The target is a BLUF domain-containing protein from Sphingomonas: MECPAPRQLSRVVYISRARTGSRRSDIASLLAQCDRNNPAEELSGLLLADPTSYLQALEGPVDAVARRMALIRTDRRHSHIAIIAEGPIPARQFGHWAMIHRDQTAMSPEAFSRHVAMDVAAVDDIALKAVFLGFARMTV

The starting antibody Fv has heavy (HC) and light (LC) chains, each numbered sequentially, and residues without either label are the target's: VH: DVKLVESGGGLVKPGGSLKLSCAASGFTFSDYWMSWVRQTPEKRLEWVAIIFDIGKFAYYSDSVKGRFTISRDNAKNTLYLQMSSLKSEDTAMYYCTRIEFGSGSYDYFDYWGQGTSVTVSS VL: DIQMTQSPASLSASVGETVTITCRASGNINNNLAWYQQKQGKSPQLLVYNANNLADGVPSRFSGSGSGTQYSLKINSLQPEDFGSYYCQHLYLLPYTFGGGTKLEIK

Here is the predicted structure of the unmutated complex.
Amino acid sequence: MECPAPRQLSRVVYISRARTGSRRSDIASLLAQCDRNNPAEELSGLLLADPTSYLQALEGPVDAVARRMALIRTDRRHSHIAIIAEGPIPARQFGHWAMIHRDQTAMSPEAFSRHVAMDVAAVDDIALKAVFLGFARMTV
Amino acid sequence: DVKLVESGGGLVKPGGSLKLSCAASGFTFSDYWMSWVRQTPEKRLEWVAIIFDIGKFAYYSDSVKGRFTISRDNAKNTLYLQMSSLKSEDTAMYYCTRIEFGSGSYDYFDYWGQGTSVTVSS
Amino acid sequence: DIQMTQSPASLSASVGETVTITCRASGNINNNLAWYQQKQGKSPQLLVYNANNLADGVPSRFSGSGSGTQYSLKINSLQPEDFGSYYCQHLYLLPYTFGGGTKLEIK
Repeated sequence: MECPAPRQLSRVVYISRARTGSRRSDIASLLAQCDRNNPAEELSGLLLADPTSYLQALEGPVDAVARRMALIRTDRRHSHIAIIAEGPIPARQFGHWAMIHRDQTAMSPEAFSRHVAMDVAAVDDIALKAVFLGFARMTV
Repeated sequence: DVKLVESGGGLVKPGGSLKLSCAASGFTFSDYWMSWVRQTPEKRLEWVAIIFDIGKFAYYSDSVKGRFTISRDNAKNTLYLQMSSLKSEDTAMYYCTRIEFGSGSYDYFDYWGQGTSVTVSS
Repeated sequence: DIQMTQSPASLSASVGETVTITCRASGNINNNLAWYQQKQGKSPQLLVYNANNLADGVPSRFSGSGSGTQYSLKINSLQPEDFGSYYCQHLYLLPYTFGGGTKLEIK
């Protein structure tokens, strides 16, 4: 029995859009699924949704993040993927043990913005924080 | 027939402002991400900015961030680029481009307009 | 940011020859690479997407190849209409940057 070295953590941040005709609940479930059914992947982060788009920060071991991104890029229910950031991280910042999911249609615009602000409060990267806050911003 | 027609270019002094427009037709504009790309007098292509289909997010190259604003009006099928604090290095032909999504969610710029010329000179 | 290094900057060749243009990315772009052709006085036009897929209407004498950080555009049996400039672009993560271009002149 060997004691494995600590696994390198990575983060991918991407924005995407639901393919026309796909149910949002099916897509959101796929994107948020990363804990109970796949404990070996150890994925966590933040998933934001609005009527047509998803913005996700996905954090975990390098190989687990890479495997999940490959599935996401080839899933036909979801398209128009732009990767905003990718690389190694010293620690998780968008969620420690689960994929946090915030759906704009499930709450008021003001509540959505407040939750997102709290969710990204510990994020060090100012540009990434701004991306999530910008997605959450609604006309007032 | 996909068609992208840029307008609004011209001569402007450093520090000035200019707003470019791109009229789109022949496709469902609101289904597509759009981008501005510029070509310098030295013939280099420089990506400028991208805007997502709902207009909620935009992303800029470092060279224009804080000075340029990309926007869209999906009701009018029009893409915009508001340019402020213009510099001589902003002199270029500005192209409006459409982003198509291929099999496996790969992106590429499949249609380009004819371009509109911007000259920033004292 | 991923930078694209394209070579050569210019190239002369005769009709019927085969030429290769290369692009190197500063990081792995996982085949998210496009090639464009720009004829003089015209806008760029898509030739290749996803590193090796020809755009509609592009002659089969064009082919793209590569993986990881190294990519090539090959033009077999050059024709007079192939002269112009060629650009690569990665579309792996924002910002989507271009190579410096290659001017192809037909002897």

All structures and binding effects described here are predictions, not measurements.

## Step 1: HC 56 and LC 93

HC Lys56 (CDR-H2) forms a salt bridge with Asp50 and touches Phe135, while LC Leu93 (CDR-L3) rests on Ile83. Do HC Lys56Arg and LC Leu93Val make a better or a worse binder?

Result: Neither; predicted binding stays comparable. Arginine keeps the bridge and adds Met138, and valine adds Ala85, but LC Tyr92 loses Ile83. Preserved charge and hydrophobicity probably explain the tie. The starting design remains the template.

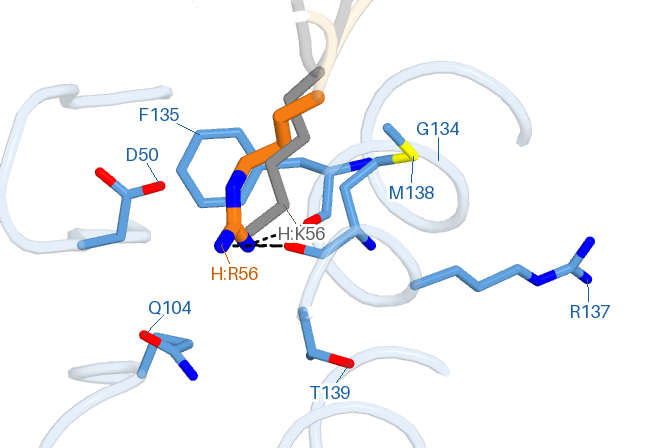
HC Lys56Arg near Asp50, Phe135 and Met138, with the old side chain gray, the new one orange and target residues blue. These views use one predicted model apiece and draw its polar contacts as dashes; the description keeps to bonds found in a majority of the models.

## Step 2: HC 52 and LC 94

HC Phe52 (CDR-H2) lies against Ile15 and Ala82, and LC Leu94 (CDR-L3) makes a backbone-to-backbone hydrogen bond with Ile83. What do HC Phe52Leu and LC Leu94Arg do to binding?

Result: They weaken predicted binding greatly and are dropped. No reliable pose emerges. Losing a ring or bringing charge to these nonpolar strand residues could each be responsible.

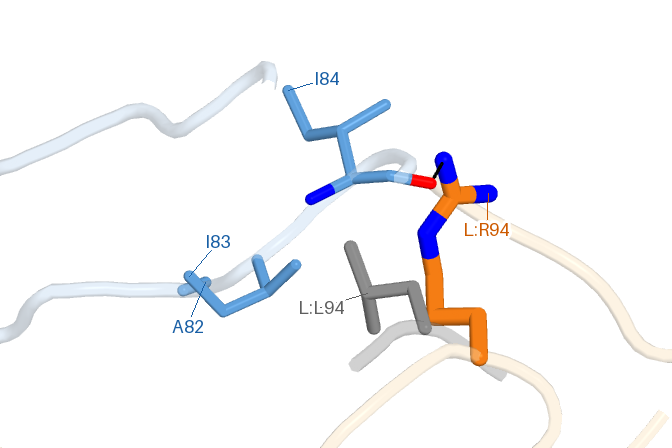
LC Leu94Arg beside Ala82, Ile83 and Ile84.

## Step 3: HC 101 and LC 93

HC Phe101 (CDR-H3) touches the target loop at His80, and LC Leu93 touches Ile83. Do HC Phe101Trp and LC Leu93Val do anything to binding?

Result: Yes, they strengthen it in the model, and this becomes the template. Tryptophan spans Ser79 and His80, and valine adds Ala85, although LC hydrogen bonds to Arg73 and Glu86 disappear. Since valine accompanied a tie in step 1, the larger ring is the likelier contributor, but neither is tested alone.

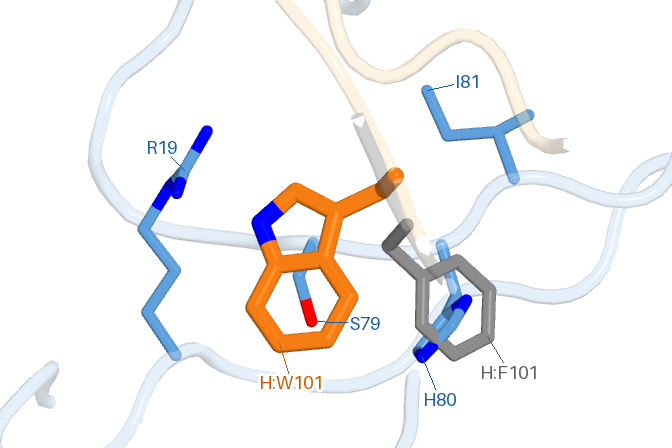
HC Phe101Trp beside Ser79, His80 and Ile81.

## Step 4: HC 57 and LC 92

HC Phe57 (CDR-H2) contacts Ile15, Gly134 and Phe135, while LC Tyr92 (CDR-L3) grazes Arg73, Ile83 and Glu86. Is binding increased, decreased or unchanged by HC Phe57Leu and LC Tyr92Arg?

Result: Essentially unchanged in the prediction, so the template stays. Leucine keeps nonpolar contact through Ile15 and Val131. Arginine pairs with Glu86 but approaches the positive Arg73, so attraction and repulsion may cancel.

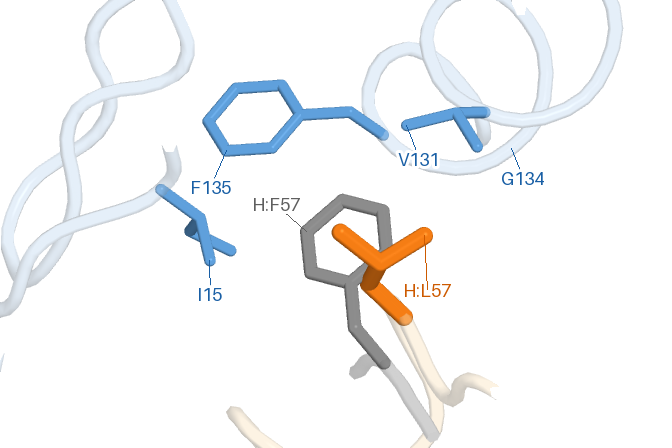
HC Phe57Leu among Ile15, Val131, Gly134 and Phe135.

## Step 5: HC 101 and LC 32

HC Trp101 covers Ser79 and His80, and LC Asn32 (CDR-L1) only brushes Arg73. Is the variant with HC Trp101Tyr and LC Asn32Tyr a stronger binder than the template?

Result: No, it is predicted to be equivalent and is not kept. HC Tyr101 covers the same residues, suggesting that either ring serves. LC Tyr32 gains packing and a hydrogen bond at Arg73, perhaps offset by HC Ser105 losing its bond there.

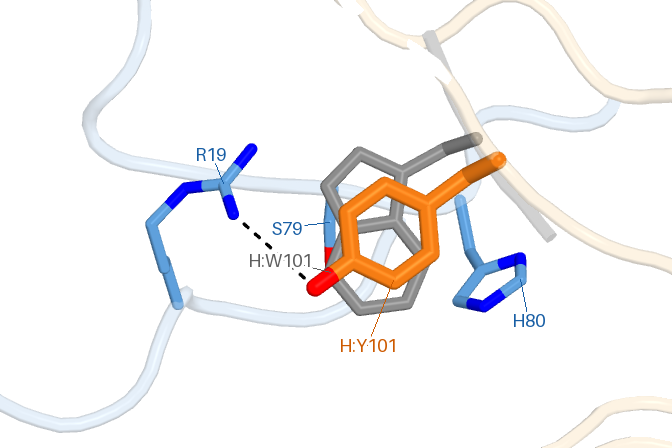
HC Trp101Tyr near Arg19, Ser79 and His80.

## Step 6: HC 99 and LC 93

HC Ile99 (CDR-H3) hardly reaches His80, while LC Val93 sits on Ile83 and Ala85. Do HC Ile99Leu and LC Val93Gln improve or worsen the binder?

Result: They worsen predicted binding and are discarded. Leucine settles against His80, but glutamine loses Ala85, and CDR-H3 contacts with Ile81 and Arg73 vanish. A polar side chain may suit this hydrophobic strand poorly.

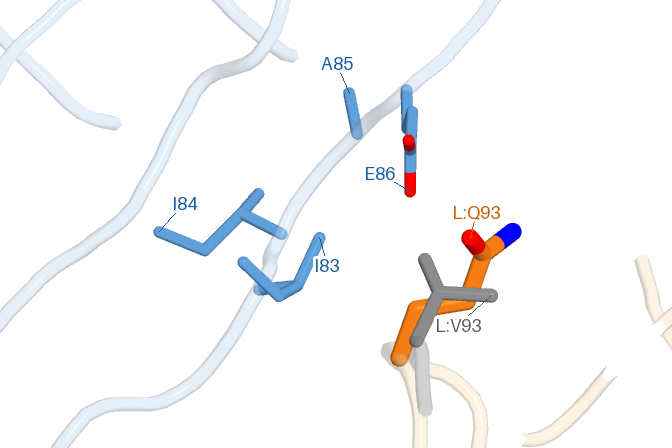
LC Val93Gln along Ile83, Ile84, Ala85 and Glu86.

## Step 7: HC 53 and LC 94

HC Asp53 (CDR-H2) forms a salt bridge with Arg17, and LC Leu94 bonds to the backbone of Ile83. What do HC Asp53Thr and LC Leu94Ala do to binding?

Result: They weaken it sharply in the prediction, leaving no trustworthy pose, and the template stays. Threonine cannot form the bridge, and alanine offers little packing. Both this step and step 2 replace LC Leu94, hinting that its side chain matters, though neither isolates it.

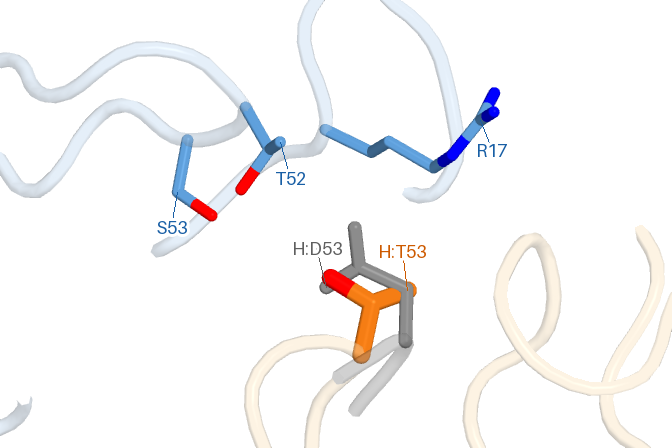
HC Asp53Thr near Arg17, Thr52 and Ser53.

## Step 8: HC 104 and LC 92

HC Gly104 (CDR-H3) skims Arg73, and LC Tyr92 lightly touches Arg73, Ile83 and Glu86. Do HC Gly104His and LC Tyr92Phe affect binding at all?

Result: Not really; the pair is computed to be neutral and is not kept. Histidine meets Thr74, and phenylalanine lies against Ile83 and Glu86. The tyrosine hydroxyl seems dispensable in this template, where it makes no hydrogen bond to the target.

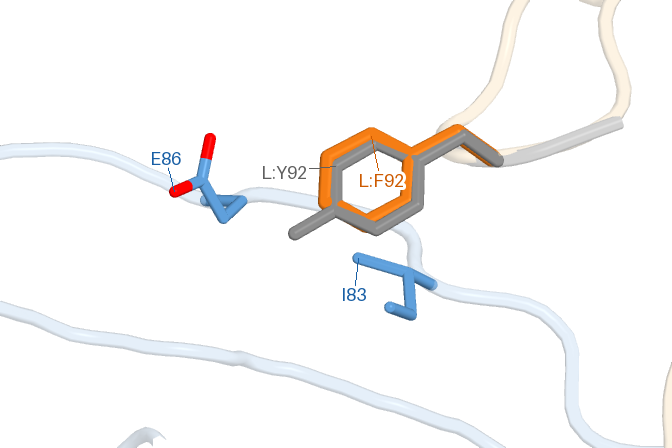
LC Tyr92Phe beside Ile83 and Glu86.

## Step 9: HC 104 and HC 107

HC Gly104 has only its faint Arg73 contact, while HC Asp107, also in CDR-H3, touches and hydrogen-bonds to His80. Is binding increased, decreased or unchanged by HC Gly104Thr and HC Asp107Leu?

Result: Increased in the prediction, making this the new template. Threonine nestles against Ser79 and Ile81, and its backbone bonds to those of His80 and Ile81. Leucine gives up His80 and just grazes Ala82. LC Tyr92 regains its Glu86 bond, while HC Asp31 loses its Arg17 salt bridge. Threonine favors extended backbones and may help the loops pair, but the credit belongs to both substitutions together.

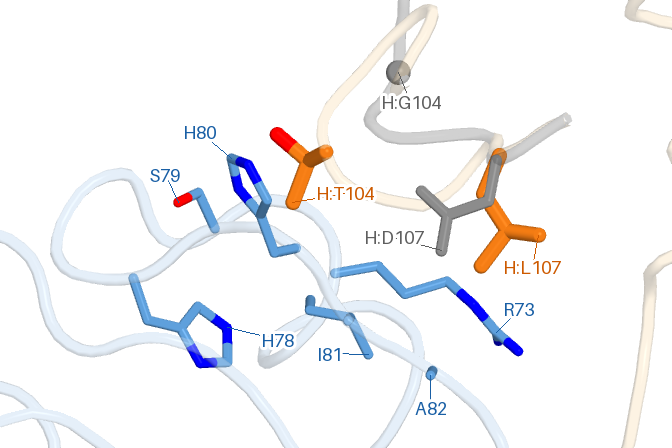
HC Gly104Thr and HC Asp107Leu near Ser79, His80, Ile81 and Ala82, with the old binder laid onto the new pose.

## Step 10: HC 54 and HC 57

In CDR-H2, HC Ile54 touches Thr52, and HC Phe57 now covers Ile15, Ile84 and Val131. Is the variant with HC Ile54Gln and HC Phe57Glu stronger than the template?

Result: No, it is predicted to be weaker and is dropped. Glutamine finds no lasting contact, and glutamate keeps only Ile15 while approaching the negative Asp50. Lost hydrophobic packing and charge repulsion are plausible causes.

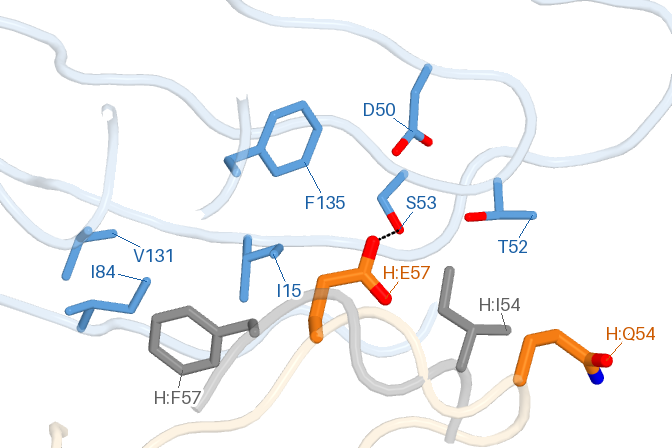
HC Phe57Glu and HC Ile54Gln near Ile15, Asp50, Thr52, Ile84 and Val131.

## Step 11: HC 33 and HC 56

HC Trp33 (CDR-H1) rests on Ala82, while HC Lys56 pairs with Asp50 and touches Phe135 and Met138. Do HC Trp33Asp and HC Lys56Arg make a better or a worse binder?

Result: Neither; modelled binding is comparable, and the template stays. Aspartate forms a salt bridge with Arg17 while HC Phe52 takes over Ala82, which may compensate for the missing ring. Arginine retains Asp50 and Met138, loses Phe135 and hydrogen-bonds to Thr52.

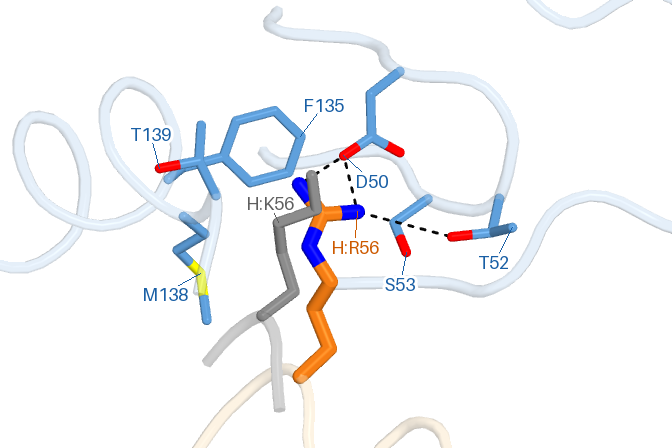
HC Lys56Arg near Asp50, Thr52, Phe135 and Met138.

## Step 12: LC 92 and LC 93

LC Tyr92 leans on and hydrogen-bonds to Glu86, and LC Val93 contacts Ile83 and Ala85. What do LC Tyr92Gly and LC Val93Thr do to binding?

Result: They weaken predicted binding and are not kept. Glycine loses Glu86. Threonine hydrogen-bonds to the backbone from Ile83 to Ala85 but no longer packs against Ala85. The new bonds apparently fail to repay the lost side-chain contacts.

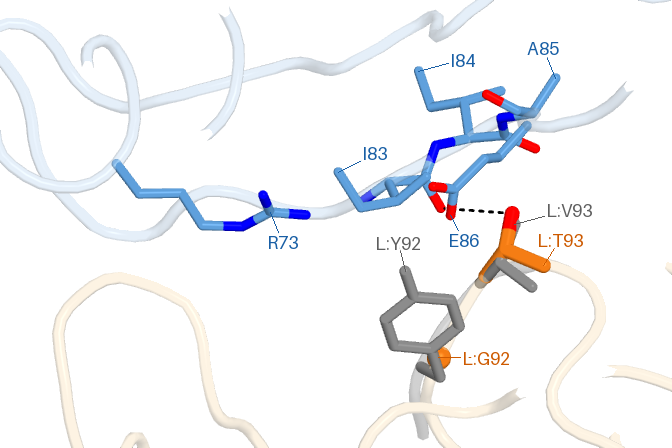
LC Val93Thr and LC Tyr92Gly near Ile83, Ile84, Ala85 and Glu86.

## Step 13: HC 105 and LC 96

HC Ser105 (CDR-H3) brushes Arg73 and Ile81, and LC Tyr96 (CDR-L3) grazes Ala82. Do HC Ser105Glu and LC Tyr96Phe do anything to binding?

Result: Yes, they weaken it in the model, so the template stays. Glutamate gains a salt bridge with Arg73, while phenylalanine has no stable target contact. These contacts do not explain the decline.

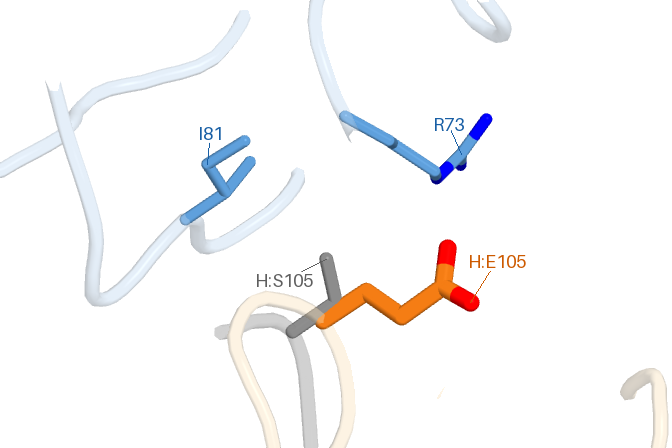
HC Ser105Glu beside Arg73 and Ile81.

## Step 14: HC 59 and LC 92

HC Tyr59 (CDR-H2) lies across Ile84 and Val131, and LC Tyr92 engages Glu86. Is binding increased, decreased or unchanged by HC Tyr59Val and LC Tyr92Asn?

Result: Greatly decreased in the prediction, and both are discarded. Valine loses steady contact, and asparagine only skims Arg73, Ile83 and Glu86. Both replacements are probably too short to reach what the rings covered.

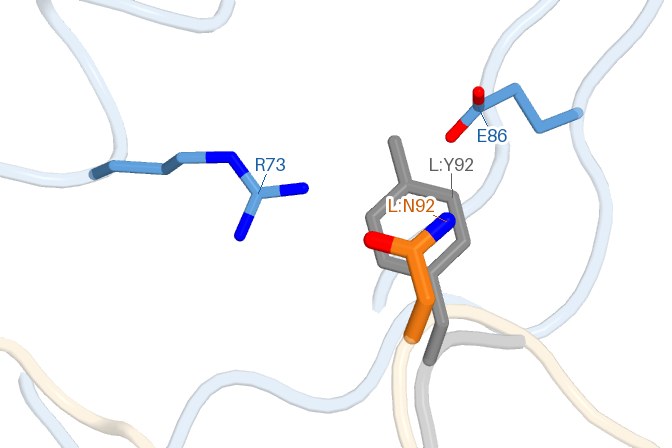
LC Tyr92Asn near Arg73 and Glu86.

## Step 15: HC 107 and LC 96

HC Leu107 and LC Tyr96 each make marginal contact with Ala82. Is the variant with HC Leu107Trp and LC Tyr96Met stronger than the template?

Result: No, it is predicted to be weaker and is dropped. Tryptophan presses on Ala82, and methionine makes no consistent target contact. As step 13 also replaces LC Tyr96, that residue may support the loops, though crowding by tryptophan is possible too.

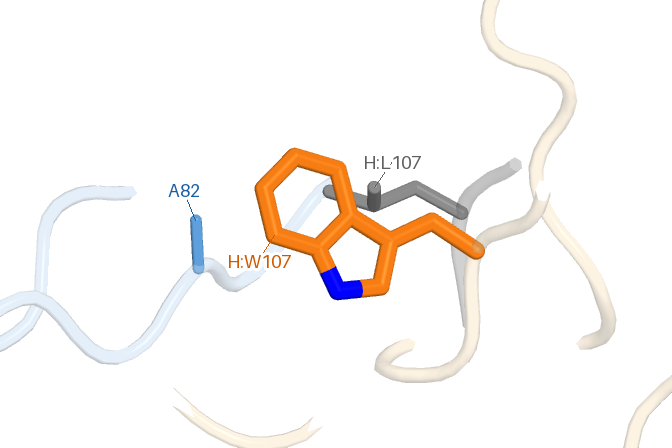
HC Leu107Trp beside Ala82.

## What the target wants

The best design, from step 9, carries HC Phe101Trp, HC Gly104Thr, HC Asp107Leu and LC Leu93Val. Its predicted binding is far better than the start's, with moderate confidence in the interface: VH: DVKLVESGGGLVKPGGSLKLSCAASGFTFSDYWMSWVRQTPEKRLEWVAIIFDIGKFAYYSDSVKGRFTISRDNAKNTLYLQMSSLKSEDTAMYYCTRIEWGSTSYLYFDYWGQGTSVTVSS VL: DIQMTQSPASLSASVGETVTITCRASGNINNNLAWYQQKQGKSPQLLVYNANNLADGVPSRFSGSGSGTQYSLKINSLQPEDFGSYYCQHLYVLPYTFGGGTKLEIK

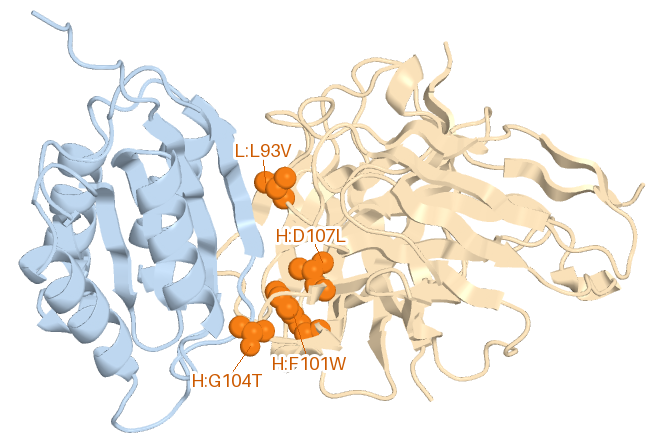
The final complex, with the target pale blue, the binder pale orange and side chains that differ from the start as orange spheres.

The predictions favor backbone pairing along the target's loop and strand, with HC Thr104 at His80 and Ile81 and LC Leu94 at Ile83. They favor an aromatic at HC 101 over His80 and a compact hydrophobe at LC 93 over Ile83 and Ala85. The patch of Ile15, Ile84 and Val131 suits rings at HC 52 and HC 59 and a ring or leucine at HC 57. Around it, the models favor an acid at HC 53 for Arg17, lysine or arginine at HC 56 for Asp50, and a large side chain at LC 92 for Glu86.

They disfavor an acid near Asp50, polar residues at LC 93, shrinking HC 59 or LC 92, and replacing LC Leu94 or LC Tyr96. Because every step pairs two substitutions, each of these single-position preferences is an inference.